Client: The target is a bacterial multi-ubiquitin domain-containing protein: MNDHKITILINQTPYHFEQDTLSPQNFRDAVHAPGEYEVWQILKSPDPEGQLPKDDLQVTSEVLIKSGQHYRVVPPGTFGGTDGV

The starting nanobody, numbered sequentially, is: QVKLEESGGGLVQAGGSLRLSCAASERPSDDYLTAWFRQAPGAEREFVAVIDADTGDTYYADSVKGRFTISRDNAKVTVYLQMNNLKREDTAVYFCAVVVHRKIGGSDRFDVYWGQGTQVTVSS

Computed backbone of the complex, before any changes:
């Protein structure tokens, strides 16, 4: 149990969690996504050219979440996960 | 189950202000967030602001920080969006949504309920 709520954006919709560590499956469950969907953290990039996701990180294990973070849950190959490497 | 009614939209001159309201038909029994989104013609719906009904914590999109304020009245089960210093780029249909955290048997489930939207038009 915890007394803190952490609000993150997943696919631009805010969700709150009472835990501060989430697995990739926790993200998929929140948006009712199938298990093959990829989870990505969208890191802020001041790139005016719009080459997002430039510094985004694929979430493949548990991550510590903090309020205000942005995540996406997308089908495999839909998000440009190979483009930011 | 939860029905949302937005109001307060309209036509306003640039630099002006509007206050939107989002009234819920009932208070969810589980913890929930209330958020505002907007959708301009030809664009995807984008996040604007959110408030946690229990803690009062807020978060804003960068494009509206310092100009918009989200607030709540839990007794009326109503959330407000005060929009100041409006710009033509703020023209959109504004939607409220309630995101309910369903805690079922150790699993986290979320249900999202949407309002019908209210038009905000900012003229030059």
């Amino acid at each position: 149990m915890n007394d803190h709520k952490i609000t993150i954006l997943i696919n631009q919709t805010p969700y709150h969690f009472e835990q501060d560590t989430l697995s990739p499956q926790n993200f998929r469950d929140a948006v009712h996504a199938p298990g093959e969907y990829e989870v990505w953290q969208i890191l802020k990039s001041p790139d005016p050219e719009g080459q997002l996701p430039k510094d985004d990180l694929q979430v493949t294990s548990e991550v510590l979440i903090k309020s205000g973070q942005h995540y996406r849950v997308v089908p495999p190959g839909t998000f440009g996960g190979t483009d930011g490497v | 189950q939860v029905k949302l009614e937005e109001s307060g939209g309209g036509l306003v001159q640039a630099g002006g202000s509007l206050r939107l309201s989002c009234a819920a038909s009932e208070r969810p029994s589980d913890d929930y967030l209330t958020a505002w989104f907007r959708q301009a013609p030809g664009a995807e719906r984008e996040f604007v602001a959110v408030i946690d009904a229990d803690t009062g914590d807020t978060y804003y999109a960068d494009s509206v920080k310092g100009r918009f304020t989200i607030s709540r009245d839990n007794a009326k089960v109503t959330v407000y969006l005060q929009m100041n210093n409006l710009k033509r780029e703020d023209t959109a249909v504004y939607f409220c949504a309630v995101v309910v955290h369903r805690k079922i048997g150790g699993s986290d489930r979320f249900d999202v309920y949407w309002g019908q939207g209210t038009q905000v038009t900012v003229s030059s």

Consultant: All structures and binding effects here are computed, not measured.

Client: Binder Tyr59, in CDR2, rests against target Gly68. Could you help me understand how tyrosine 59 to leucine affects recognition?

Consultant: Predicted recognition improves greatly, and this mutant becomes the running best. Leucine still meets Gly68, so the contacts don't explain the gain. It may simply fit that backbone surface better than a bulky ring.

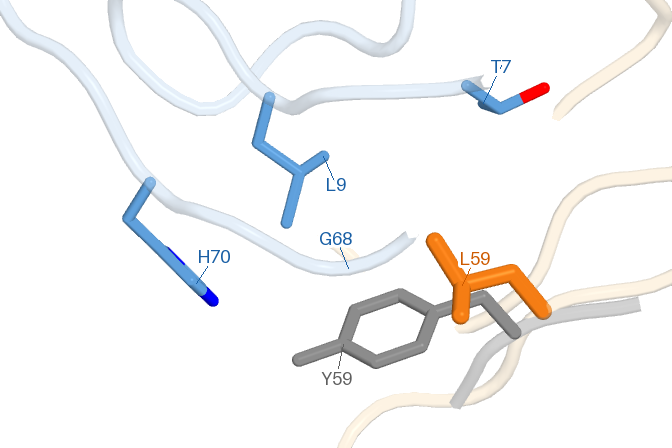
Tyrosine 59 to leucine near target Thr7, Leu9, Gly68 and His70, with the old side chain gray, the new orange and target residues blue. The close-ups each come from a single predicted structure, whose polar contacts are dashed; a bond that most other predictions lack is treated as absent in the text.

Client: Binder Tyr32, in CDR1, grazes target His16. Judge tyrosine 32 to aspartate: does binding drop?

Consultant: No, predicted binding holds about steady, and the mutation isn't kept. Aspartate also only brushes His16. Elsewhere, binder Lys103 loses its salt bridge to target Glu18, while binder Arg109 gains one to target Asp29 and new hydrogen bonds form, so the shifts may cancel.

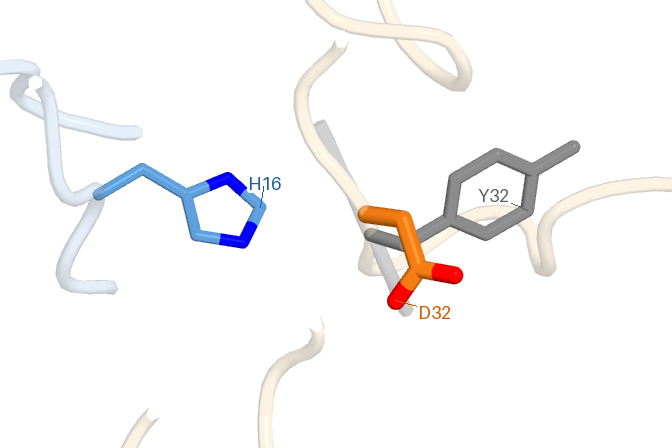
Tyrosine 32 to aspartate beside target His16.

Client: Binder Phe110, in CDR3, lies against target Tyr15, His16, Phe17 and Ala30, with a backbone hydrogen bond to target His32. Is phenylalanine 110 to leucine tolerated?

Consultant: No, predicted affinity falls sharply, and no reliable bound arrangement emerges. Leucine is hydrophobic too, but probably lacks the broad, flat face this aromatic patch favors.

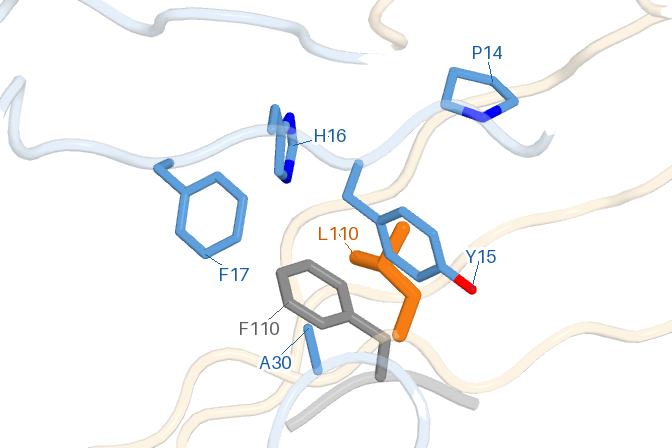
Phenylalanine 110 to leucine, overlaid on the earlier pose, near target Tyr15, His16, Phe17 and Ala30.

Client: Binder Val50, in CDR2, touches target Pro14. What does valine 50 to phenylalanine do to recognition?

Consultant: It suffers badly in the prediction. The ring keeps Pro14 and reaches target Thr7, but probably crowds a spot where binder Leu33, Ala35, Phe37 and Phe47 already surround the proline.

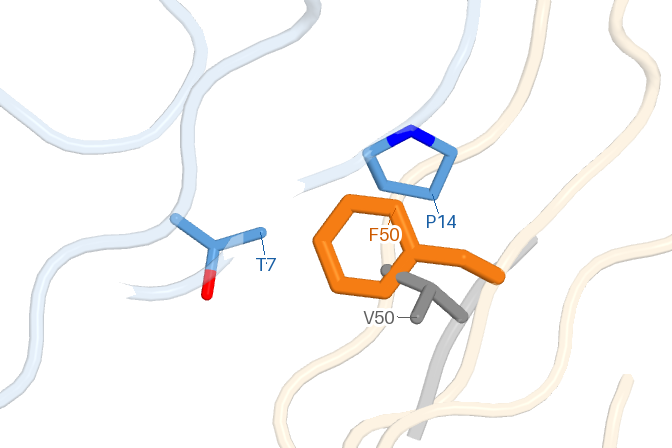
Valine 50 to phenylalanine beside target Thr7 and Pro14.

Client: In CDR3, binder Lys103 pairs with target Glu18, and Phe110 covers the aromatic patch. With lysine 103 to glycine and phenylalanine 110 to tyrosine, does binding drop?

Consultant: Yes, steeply, as modelled. Glycine makes no lasting contact. Tyrosine retains most of the packing and hydrogen-bonds to the backbone of target His16. The lost charge pair, a looser loop or the added hydroxyl could each be responsible.

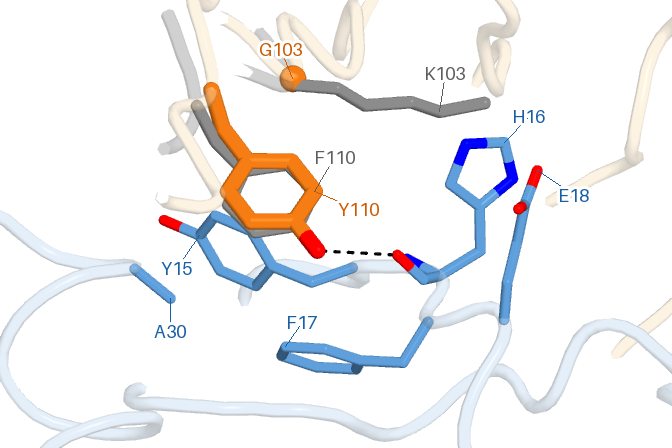
Lysine 103 to glycine and phenylalanine 110 to tyrosine near target Tyr15, His16, Phe17, Glu18 and Ala30.

Client: Is phenylalanine 110 to threonine tolerated, replacing the ring that lies on target Tyr15 and Phe17?

Consultant: No, much of the predicted affinity is lost, and the binder's placement becomes uncertain. Small, polar threonine presumably leaves that patch uncovered.

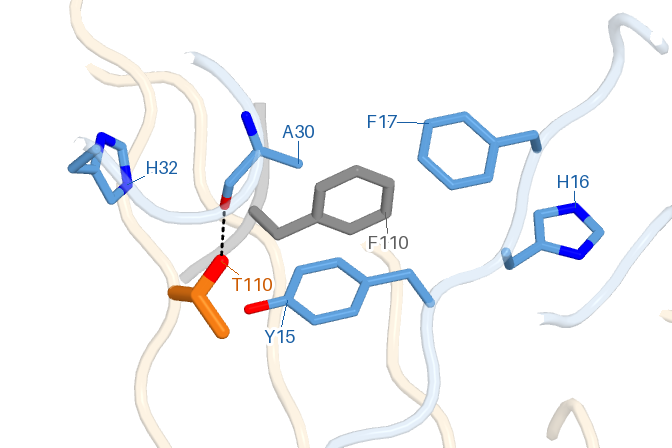
Phenylalanine 110 to threonine near target Tyr15, His16, Phe17, Ala30 and His32.

Client: Binder Asp31, in CDR1, forms a salt bridge with target Lys5 but sits near the similarly charged Glu18. How does aspartate 31 to leucine affect recognition?

Consultant: Predicted recognition is far poorer, with no dependable binding geometry. The attraction to Lys5 seems to outweigh any repulsion from Glu18, and leucine is a poor match for such charged surroundings.

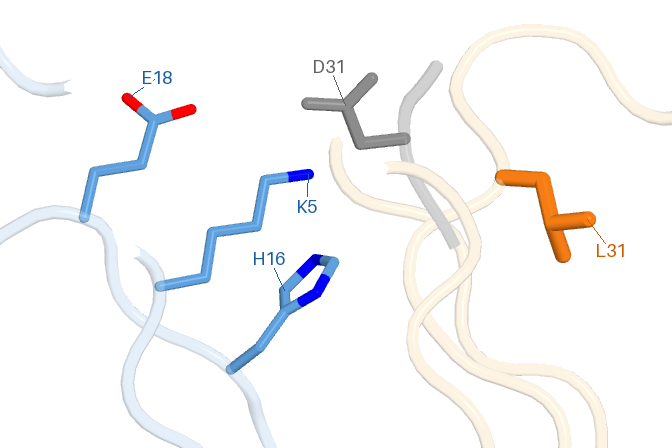
Aspartate 31 to leucine, overlaid on the earlier pose, near target Lys5, His16 and Glu18.

Client: Binder Leu59 meets target Gly68, and Arg109, in CDR3, skims target Asp29. Judge leucine 59 to tyrosine with arginine 109 to isoleucine: does binding fall?

Consultant: Yes, it is predicted to fall a long way. Tyrosine sits on Gly68 again, and isoleucine just brushes target His32. Undoing the earlier gain at 59 could account for this, leaving isoleucine's own effect unclear.

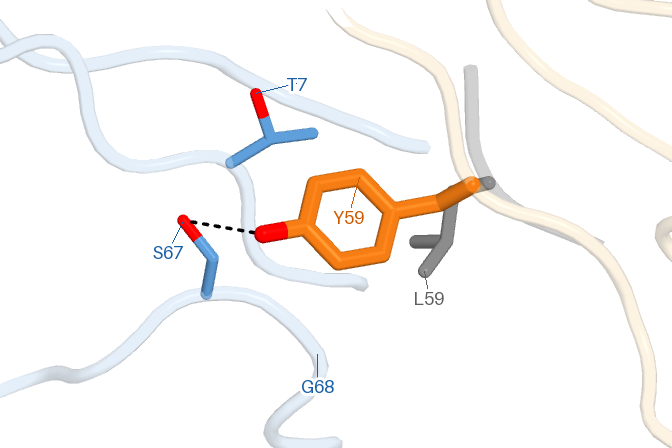
Leucine 59 to tyrosine near target Thr7, Ser67 and Gly68.

Client: Are leucine 59 to alanine and phenylalanine 110 to tyrosine tolerated together? The old residues touch target Gly68 and the aromatic patch, respectively.

Consultant: No, expected affinity drops heavily, and the complex has no convincing arrangement. Alanine may be too short, or the hydroxyl unwelcome, but this mutant can't separate those explanations.

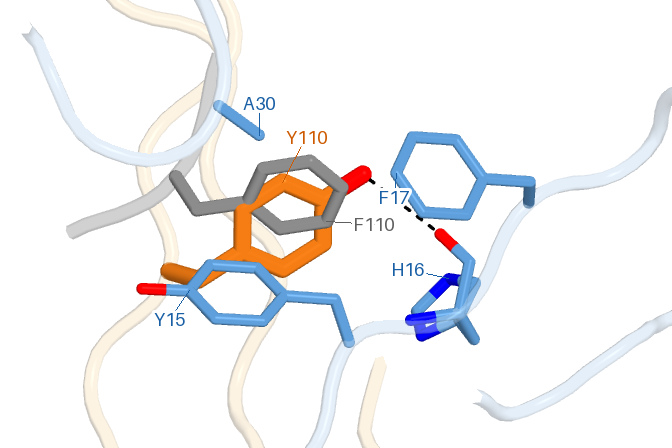
Phenylalanine 110 to tyrosine near target Tyr15, His16, Phe17 and Ala30.

Client: Binder Val112, in CDR3, lightly touches target Thr13 and Tyr15. Could you explain the effect of valine 112 to isoleucine?

Consultant: Predicted recognition suffers. Isoleucine makes the same faint contacts. Despite some gains elsewhere, binder Phe37 leaves target Pro14, binder Asp108 leaves target Phe17, and Phe110 loses its backbone bond to target His32. The extra bulk may nudge the binder out of place.

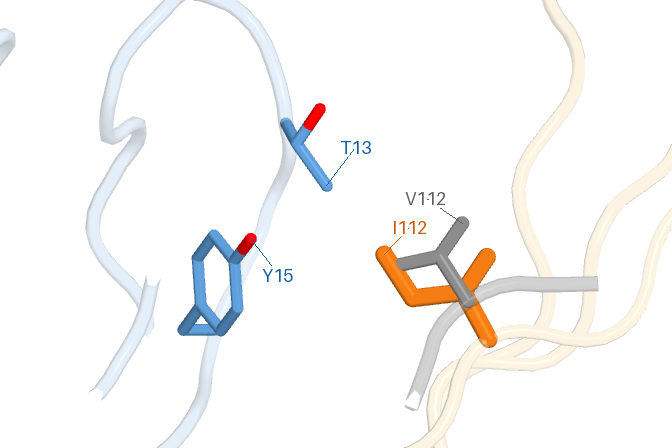
Valine 112 to isoleucine beside target Thr13 and Tyr15.

Client: In the running best, CDR2's Asp52 pairs with target Lys5 and hydrogen-bonds to target His16, while Leu59 touches Gly68. Does binding drop with aspartate 52 to serine and leucine 59 to tyrosine?

Consultant: Yes, severely in the prediction, with no trustworthy placement. Serine cannot form the salt bridge, but tyrosine at 59 is already unfavorable, so serine's share is unknown.

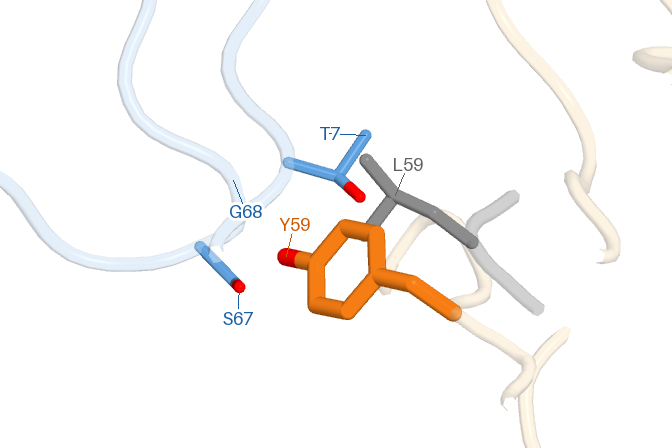
Leucine 59 to tyrosine near target Thr7, Ser67 and Gly68.

Client: Binder Leu33, in CDR1, lies along target Pro14, Tyr15 and His16. Is leucine 33 to proline tolerated without losing affinity?

Consultant: No, the predicted loss is large, and the binder finds no clear position. Proline has less reach and restricts the backbone, probably disrupting both the packing and the local shape.

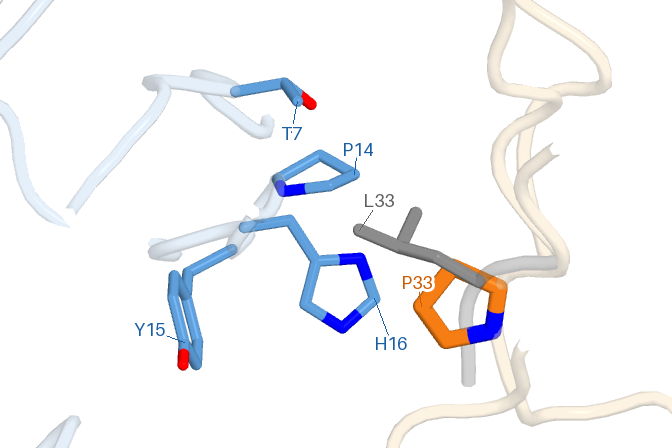
Leucine 33 to proline, overlaid on the earlier pose, near target Pro14, Tyr15 and His16.

Client: What about recognition with leucine 59 to isoleucine and phenylalanine 110 to tyrosine, again at the contacts with target Gly68 and the aromatic patch?

Consultant: It is computed to be much worse. Isoleucine touches target Thr7, Ser67 and Gly68. Tyrosine bonds to the His16 backbone but packs only against Tyr15, and binder Asp108 leaves target Phe17. Each mutant carrying Tyr110 has fared badly, which casts suspicion on it, though it never appears alone.

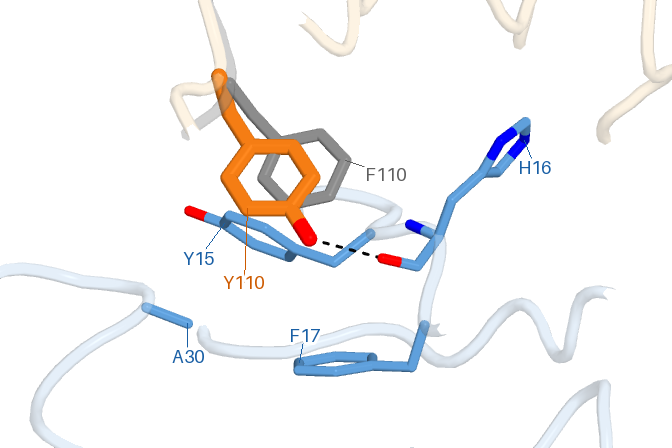
Phenylalanine 110 to tyrosine, with the old binder overlaid on the new pose, near target Tyr15, His16, Phe17 and Ala30.

Client: Judge phenylalanine 110 to tryptophan, on that same patch of target Tyr15, His16, Phe17 and Ala30. Does binding drop?

Consultant: Yes, the predicted drop is large. Tryptophan covers Tyr15, Phe17 and Ala30 and bonds to the His16 backbone, but the backbone bond to target His32 disappears. Binder Val99 and Asp108 also lose their packing on Tyr15 and Phe17, respectively. The larger ring probably pushes its neighbors away.

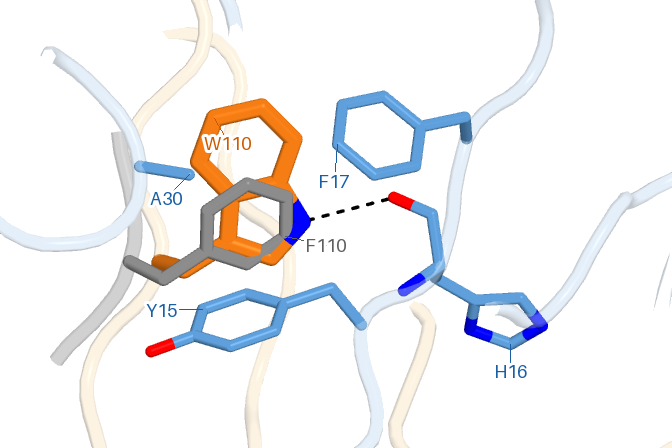
Phenylalanine 110 to tryptophan near target Tyr15, His16, Phe17 and Ala30.

Client: Binder Leu33 lines target Pro14 through His16, and Arg109 hardly reaches target Asp29. Are leucine 33 to methionine and arginine 109 to isoleucine tolerated?

Consultant: Yes, and predicted affinity even improves, so both enter the running best alongside Leu59. Methionine keeps leucine's contacts, and isoleucine settles against target His32. Binder His101 and Asp111 gain hydrogen bonds to target His16 and His32, respectively. Flexible methionine may fit more snugly, or isoleucine may steady CDR3, but neither can be credited alone.

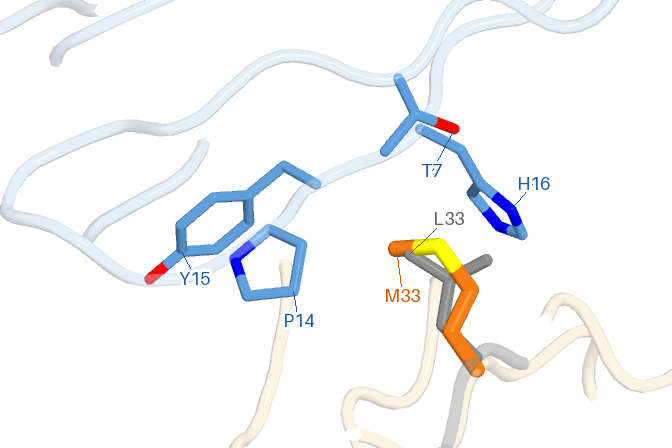
Leucine 33 to methionine near target Thr7, Pro14, Tyr15 and His16.

Client: Binder Leu59 still rests on target Gly68. How does leucine 59 to glycine change recognition?

Consultant: Predicted recognition falls far below the running best. Glycine has no steady hold on the target. With tyrosine also disfavored, this site seems to prefer a medium-sized hydrophobic side chain.

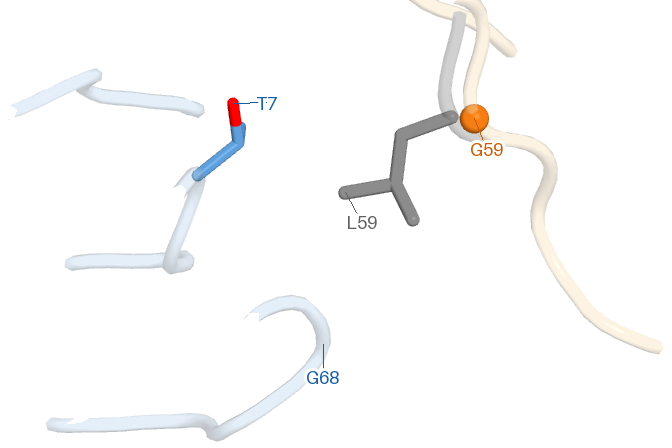
Leucine 59 to glycine near target Thr7 and Gly68.

Client: Binder Asp54, in CDR2, pairs with target Lys5, and Asp111, in CDR3, hydrogen-bonds to target His32. With aspartate 54 to leucine and aspartate 111 to isoleucine, does binding drop?

Consultant: Yes, predicted binding weakens. Neither replacement keeps a stable contact. Binder Asp31 gains a hydrogen bond to target His16, but Asp52, Asp108 and Ile109 lose interactions with target Lys5, Ala30 and His32, respectively. Removing polar partners probably loosens these sites, though either mutation could dominate.

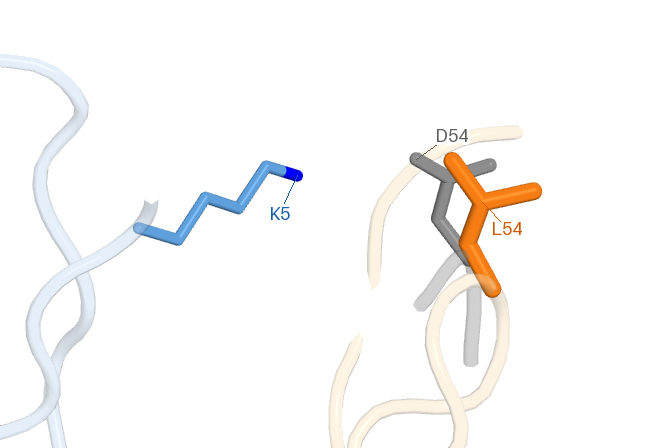
Aspartate 54 to leucine near target Lys5.

Client: Which design is best overall, and what does this target want?

Consultant: The best carries tyrosine 59 to leucine, leucine 33 to methionine and arginine 109 to isoleucine. It is predicted to bind far better than the start, with moderate confidence in its interface.

Its sequence is: QVKLEESGGGLVQAGGSLRLSCAASERPSDDYMTAWFRQAPGAEREFVAVIDADTGDTLYADSVKGRFTISRDNAKVTVYLQMNNLKREDTAVYFCAVVVHRKIGGSDIFDVYWGQGTQVTVSS

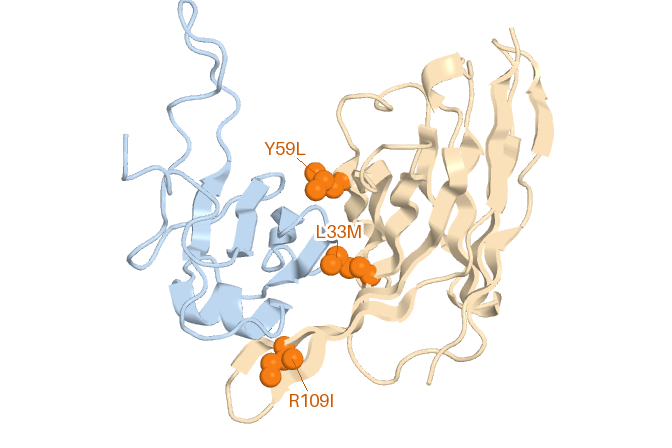
The final complex, with the target pale blue, the binder pale orange and side chains differing from the start as orange spheres.

Consultant: The predictions favor close hydrophobic packing along target Pro14 to Phe17. On the binder, that means phenylalanine at 110, compact valine at 50 and 112, and methionine or leucine at 33. Leucine is preferred at 59, against target Gly68.

Around that core, they favor aspartate at 31 facing target Lys5. With less certainty, since these changed only in pairs, they favor aspartates at 52 and 54 for the same lysine, Lys103 for target Glu18, and Ile109 and Asp111 for target His32.

They argue against proline at 33, extra bulk at 50 or 112, tyrosine or glycine at 59, smaller or larger side chains at 110, and hydrophobic replacements for the aspartates facing target Lys5.